Student: The target is a DUF4177 domain-containing protein: MEGSKYRIVTNNEWIKGDASLPQDIVFAEGTPIDVLDKAEELLQQGWKLVSAPLPPNVPIMRGPYRSLVLEKNDRLYDRDGILEIEKARTRYNFERKDRKPPRPSKDFGVIDREMLIRTLRDAALVEEGKNI

The starting minibinder is: SKNERLVKKLGDIFDDIIKAIEKGDYKKADKLFKKAGNIIENGDFTMDSLIKIYDLVLDLVHDVVEMGASQFTKFFAQLLIKTQDKFKKAPHQ

A model of the two together, with the target as the first chain:
């Protein structure tokens, strides 16, 4: 029984229906900006951002897909998470001035999925360390 | 500096990966991916250098996917993960 405490916010259709992932998936149709916007809403509704501040944000800026990991917060707002979303949005808008976004493709979807799996694995290892 | 030399070396390796793929020399591209992964994994990088490395990897991903060389998707993920690992160990680790 894997009652995952994680919520995934994603625009990556290639991870929908993957039984190996947390099943609480909030799909944000569109671009990585739409994923950031949806996550920011949730960070004001009792969720907090689990994803690492730099590497997950950089893929949003260069690829068509983004998957963020949230978990239940004991507070209504995740201020640090909101600041990270703002940094990511600023970087994405800066990069867009100079570059066309790549076309969506399965390859980019698979890469995003691998980054997501590693983020989830890392979150689980941190939780184990707290129980030692 | 040592960091600047390693970042430049990675950029040169990535250029060679692109050339190898353009020629259809996929065994050479595979070896170069592994070489780049080892440099990232074994290097001791500043935060500024890690950001540059991550940008280089993403540029490589973009170029190779646009060339239709999908067989390298696993190596891209490995490079991104290795770079992400260094971010988690940079400063005070």
């Amino acid at each position: 029984m894997e009652g995952s405490k994680y919520r995934i916010v994603t625009n990556n259709e290639w991870i929908k229906g993957d039984a190996s992932l947390p099943q609480d998936i909030v799909f944000a149709e569109g671009t990585p900006i739409d994923v950031l916007d949806k996550a920011e809403e949730l960070l004001q509704q009792g969720w907090k951002l689990v994803s690492a501040p730099l590497p997950p944000n950089v893929p949003i800026m260069r690829g068509p897909y983004r998957s963020l990991v949230l978990e239940k917060n004991d507070r209504l707002y995740d201020r640090d998470g909101i600041l990270e979303i703002e940094k990511a949005r600023t970087r994405y808008n800066f990069e867009r001035k100079d570059r066309k976004p790549p076309r969506p493709s399965k390859d980019f979807g698979v890469i995003d999925r691998e980054m997501l799996i590693r983020t989830l694995r890392d979150a689980a290892l941190v939780e184990e360390g707290k129980n030692i | 500096s040592k960091n600047e030399r390693l970042v430049k070396k990675l950029g040169d390796i990535f250029d060679d990966i692109i050339k190898a793929i353009e020629k259809g020399d996929y065994k050479k591209a595979d070896k170069l991916f592994k070489k780049a992964g080892n440099i990232i994994e074994n290097g001791d990088f500043t935060m500024d250098s890690l950001i540059k490395i991550y940008d280089l990897v993403l540029d490589l991903v973009h170029d190779v996917v646009e060339m239709g060389a999908s067989q390298f998707t696993k190596f891209f993920a490995q490079l991104l993960i290795k770079t992400q690992d260094k971010f988690k160990k940079a400063p005070h680790q």

How does it sit?

Tutor: Every structure and outcome here is computed, with no experimental backing. The binder's helix 3 lies along target loops, with Asp55 and Asp59 forming salt bridges to target arginines. Its helix 4 follows the target's helical surface from Asp107 to Asp122. This is our first working design, the best so far, which each step modifies and is compared against.

Student: Evaluate the effect of D55M with E66D on affinity.

Tutor: Predicted affinity decreases sharply. Binder Asp55 pairs with target Arg62 and Arg91, while Glu66 only grazes target Arg103. The variant has no reliable placement. Losing the salt bridges may be responsible, but neither mutation is isolated.

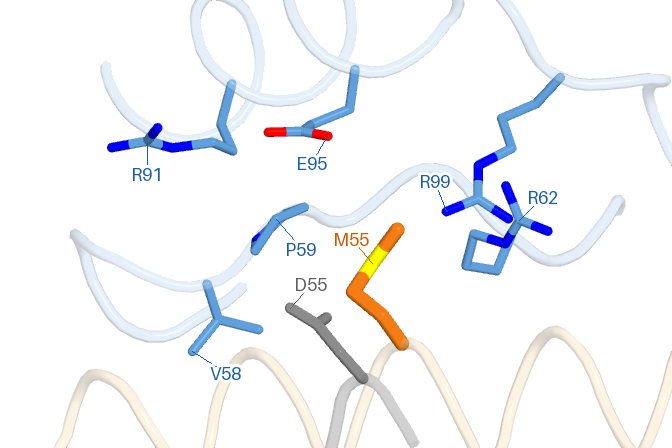
D55M near target Arg62 and Arg91, with the old side chain gray, the new one orange and target residues blue. Dashes in these pictures mark polar contacts in a single prediction; the text counts only contacts that most of the models share.

Student: Is D59A favourable or unfavourable?

Tutor: Strongly unfavourable, as predicted by the model. Binder Asp59 bridges target Arg62 and Arg99. Alanine is probably too short to engage them, and no convincing complex emerges.

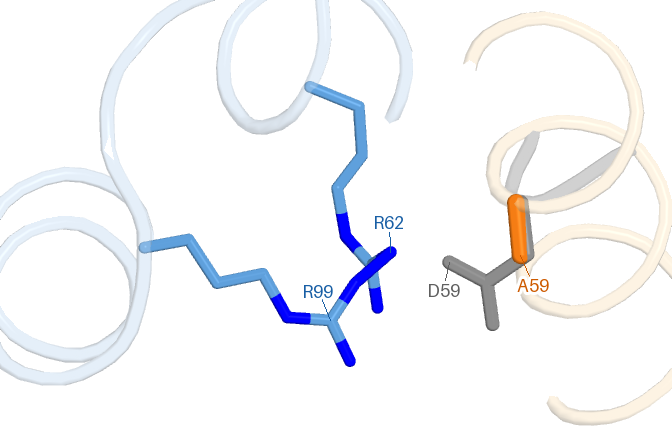
D59A, overlaid on the earlier pose, beside target Arg62 and Arg99.

Student: Would you estimate that I81L strengthens, weakens or preserves binding?

Tutor: Weakens, by this estimate. Ile81 in binder helix 4 rests against target Arg118. Leucine leaves the docking uncertain despite being similarly hydrophobic, so branching may matter.

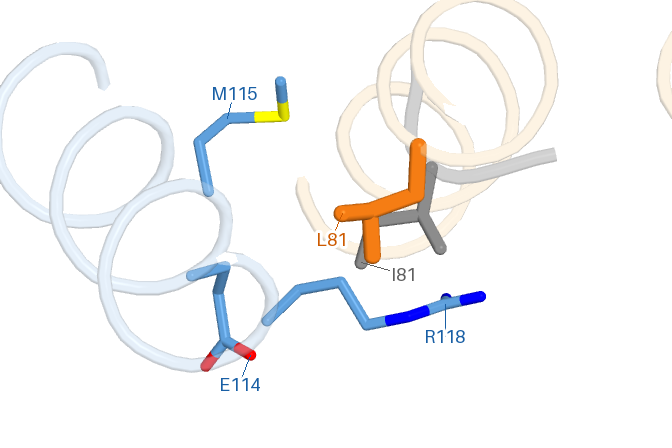
I81L beside target Glu114, Met115 and Arg118.

Student: Assume L58E is introduced. Is binding predicted to drop?

Tutor: No, it's predicted to rise. Leu58 in binder helix 3 leans on target Arg62. Glutamate hydrogen-bonds to the backbone of target Met61 and Arg62 and lies against Met61. A longer, more flexible side chain may suit this loop. L58E joins the working design.

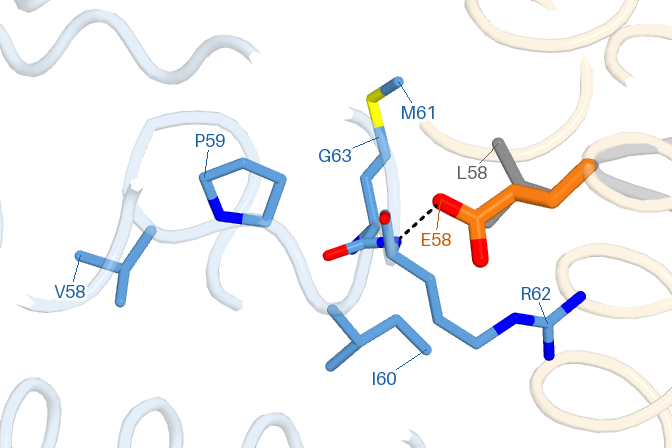
L58E at the target loop containing Met61 and Arg62.

Student: I'm worried E58M might wreck binding. Should I be?

Tutor: No, predicted binding is about level. Methionine gives up the backbone hydrogen bonds and rests on target Arg62, so those bonds seem dispensable. The working design keeps Glu58.

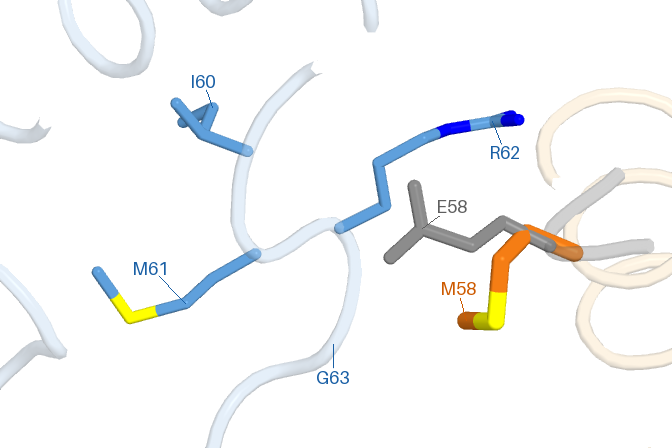
E58M beside target Met61 and Arg62.

Student: What do D55R, E58D and S70R do together?

Tutor: They weaken predicted binding. Binder Arg55 trades target Arg62 and Arg91 for Glu95, but sits near the target's like-charged Arg99. Binder Asp58 swaps backbone bonds for salt bridges to target Arg62 and Arg99, and Arg70 replaces a hydrogen bond to target Asp107 with a salt bridge. New charge pairs don't guarantee improvement.

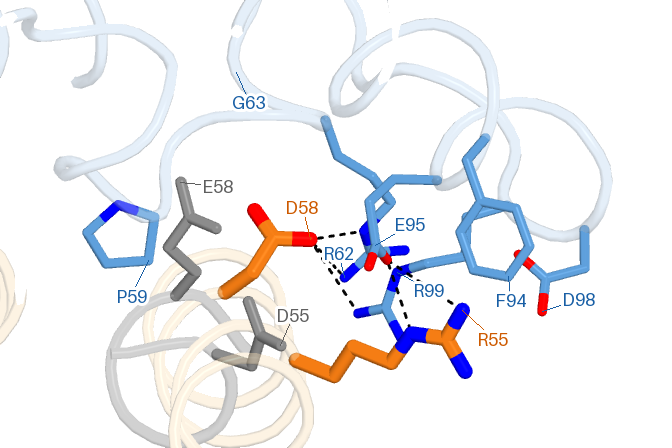
E58D and D55R near target Arg62, Glu95 and Arg99.

Student: Evaluate the effect of Y54F, S70R and D85Q.

Tutor: Computed affinity decreases greatly, with no dependable docking. Binder Tyr54 only brushes the target around Pro59, Ser70 hydrogen-bonds to target Asp107, and Asp85 pairs with target Arg118. Glutamine cannot keep that salt bridge, though any of the three could contribute.

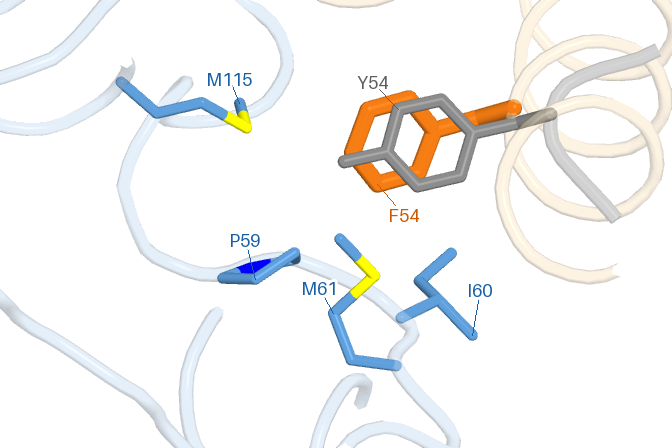
Y54F near target Pro59, Ile60, Met61 and Met115.

Student: Are E66P, I81E and D85E favourable together?

Tutor: Very unfavourable in the prediction, and the pose is unresolved. In the working design, Glu66 pairs with target Arg103, while Ile81 and Asp85 meet target Arg118. Proline may disturb helix 3, and the glutamates may fit poorly around Arg118.

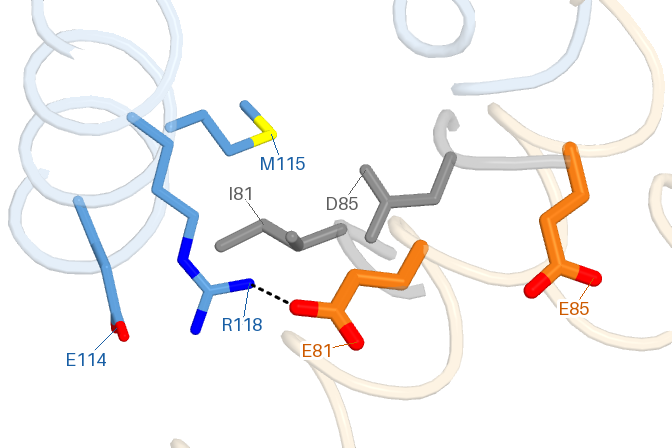
I81E and D85E beside target Glu114, Met115 and Arg118.

Student: What's your best estimate for S70K with D85E?

Tutor: Much weaker binding, by this estimate, with no trustworthy pose. Binder Ser70 and Asp85 reach target Asp107 and Arg118 with short side chains. The replacements have complementary charges, so their extra length may be the problem.

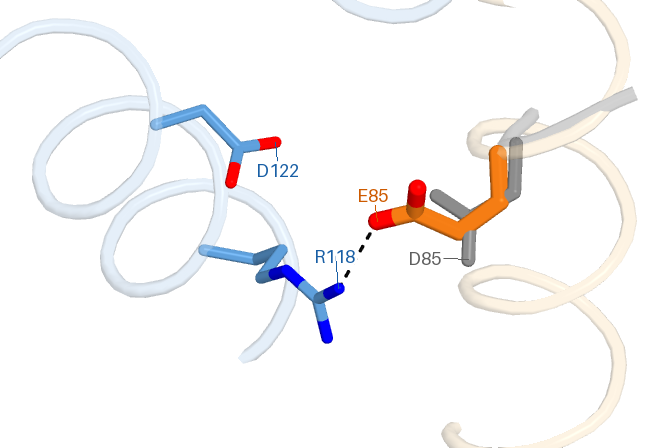
D85E near target Arg118 and Asp122.

Student: Assume I81D is introduced. Does binding drop?

Tutor: Yes, it's predicted to drop, and placement becomes uncertain. Aspartate could in principle pair with target Arg118, but isoleucine's nonpolar contact there seems more useful.

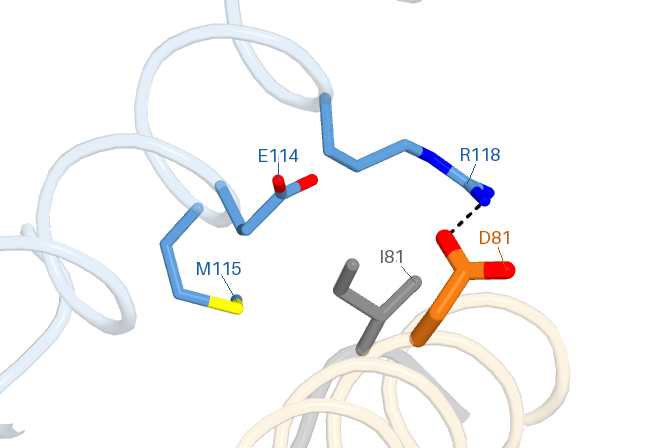
I81D beside target Met115 and Arg118.

Student: Should I worry about E58Q, S70T and D85N?

Tutor: Yes, binding is predicted to worsen. Binder Gln58 keeps the backbone bond to target Arg62 but loses the one to Met61. Thr70 touches target Asp107 without serine's hydrogen bond, and Asn85 scarcely reaches target Arg118. These losses may add up.

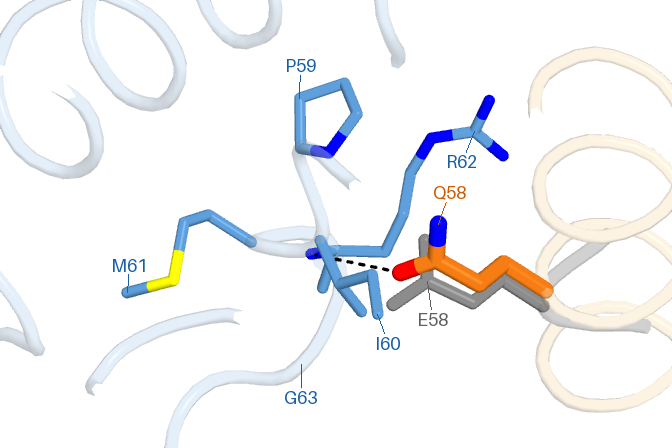
E58Q beside target Met61 and Arg62.

Student: What do F76L and F87M do?

Tutor: They greatly strengthen predicted binding. Neither phenylalanine in helix 4 holds a consistent target contact in the working design. Now Leu76 nestles against target Ile111, and Met87 against target Pro55 and Val58. More adaptable hydrophobic side chains may fit these patches better than rigid rings. Both are carried forward and share the credit.

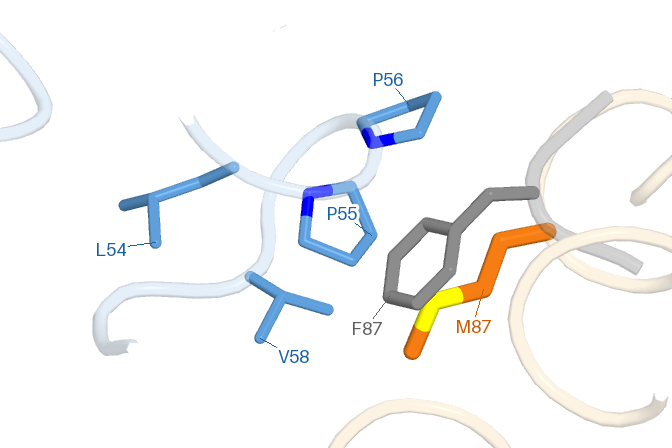
F87M beside target Pro55 and Val58.

Student: Evaluate V65Y with E66Y.

Tutor: Predicted affinity decreases sharply. Binder Val65 sits against target Asp107 and Phe108, and tyrosine adds target Ser105. Tyr66 just skims target Pro102, where Glu66 has no lasting contact. Binder Leu76 loses target Ile111, suggesting that added bulk shifts the interface.

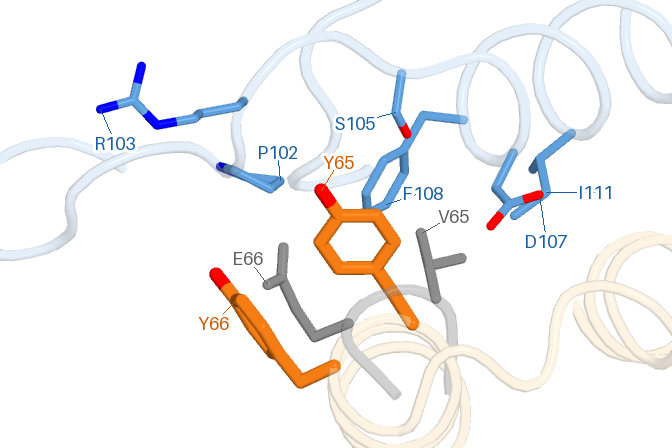
V65Y and E66Y near target Pro102, Ser105, Asp107 and Phe108.

Student: Are E66I, L76K and I81Q favourable or unfavourable?

Tutor: Strongly unfavourable in the model, leaving no credible pose. Binder Glu66 has no regular partner, but Leu76 covers target Ile111, and Ile81 meets target Met115 and Arg118. Charged or polar replacements probably spoil that packing.

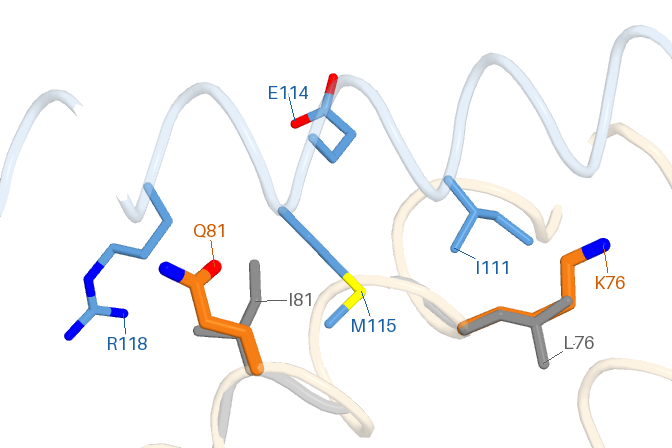
I81Q and L76K, overlaid on the earlier pose, near target Ile111, Met115 and Arg118.

Student: Does V65Y alone strengthen, weaken or preserve binding?

Tutor: Weakens it greatly, by this estimate. Tyrosine retains target Phe108 but loses Asp107. Binder Leu76 again leaves target Ile111, and Asp55 loses its bridge to target Arg62. This mutation is damaging by itself, plausibly because the ring is too large.

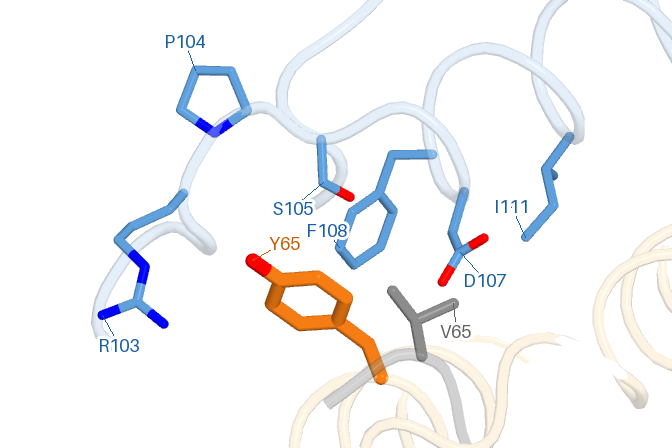
V65Y near target Asp107, Phe108 and Ile111.

Student: Assume D59W, H62I and A77Y are introduced. Is a drop predicted?

Tutor: No, binding is predicted to rise. Binder Trp59 lies against target Arg62 and Arg99, replacing salt bridges, and aromatic faces often suit arginine. Binder Ile62 keeps histidine's contact with target Pro102 and adds target Arg62 and Phe108. Tyr77, like alanine, meets target Ile111 and Glu114. Broader packing may explain the gain, though the contributions aren't separated. All three join the working design.

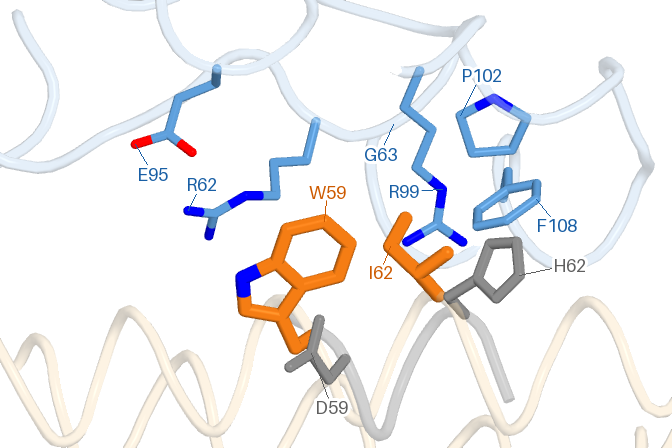
H62I and D59W near target Arg62, Arg99, Pro102 and Phe108.

Student: Might E66K with L76I wreck binding?

Tutor: Yes, it's predicted to worsen substantially. Binder Ile76 hardly reaches target Ile111, which leucine covers, and Lys66 loses a faint contact with target Pro102. Poorer packing may contribute, but these small changes don't explain so large a fall.

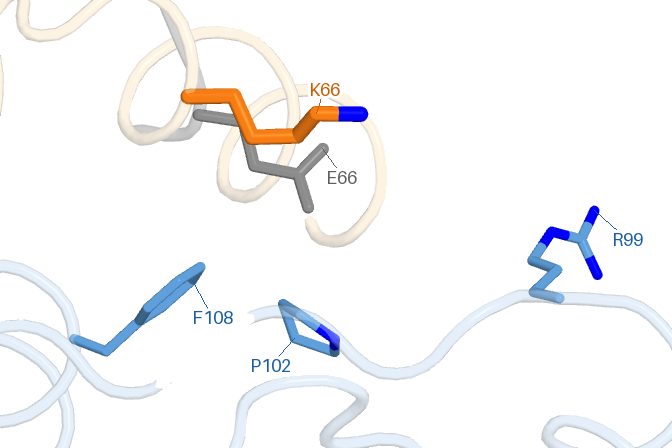
E66K near target Arg99, Pro102 and Phe108.

Student: What does M87V do?

Tutor: Nothing notable; predicted binding holds steady. Valine touches target Leu54 instead of Pro55 and Val58, apparently trading one hydrophobic contact for another. The working design keeps Met87.

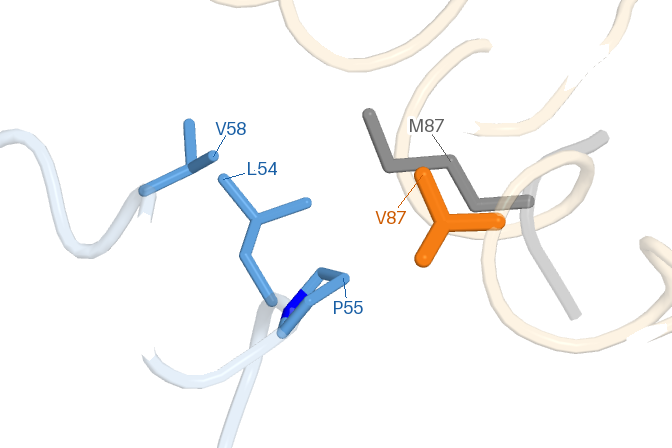
M87V beside target Leu54, Pro55 and Val58.

Student: Which design is best overall?

Tutor: The one carrying L58E, D59W, H62I, F76L, A77Y and F87M, with a confidently modelled interface and far better predicted binding than the start: SKNERLVKKLGDIFDDIIKAIEKGDYKKADKLFKKAGNIIENGDFTMDSLIKIYDLVEWLVIDVVEMGASQFTKFLYQLLIKTQDKMKKAPHQ

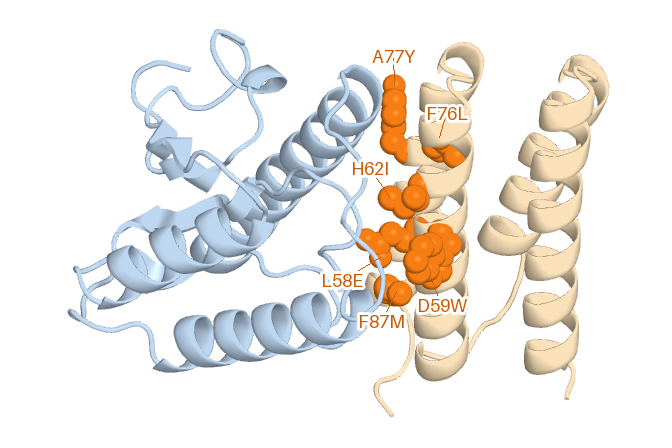
The final complex, with the target pale blue, the binder pale orange and side chains that differ from the start as orange spheres.

Student: What does this target want from a binder?

Tutor: The predictions favor well-fitted hydrophobic packing flanked by polar contacts. On binder helix 4, Leu76, Tyr77, Leu80 and Ile81 cover target Ile111, Met115 and their neighbours, while methionine or valine at 87 meets the target loop around Pro55. Short polar residues flank that core, with binder Ser70 and Thr73 at target Asp107, and Asp85 at target Arg118.

On helix 3, they favor surrounding target Arg62 with Asp55, glutamate or methionine at 58, and Trp59 and Ile62, the last two assessed only together with Tyr77. Binder Val65 suits the spot beside target Phe108.

They disfavor alanine at binder position 59, tyrosine at 65, and leucine or aspartate at 81. Replacing Ser70, Leu76 or Asp85 also looks risky, though that evidence comes only from combined mutations.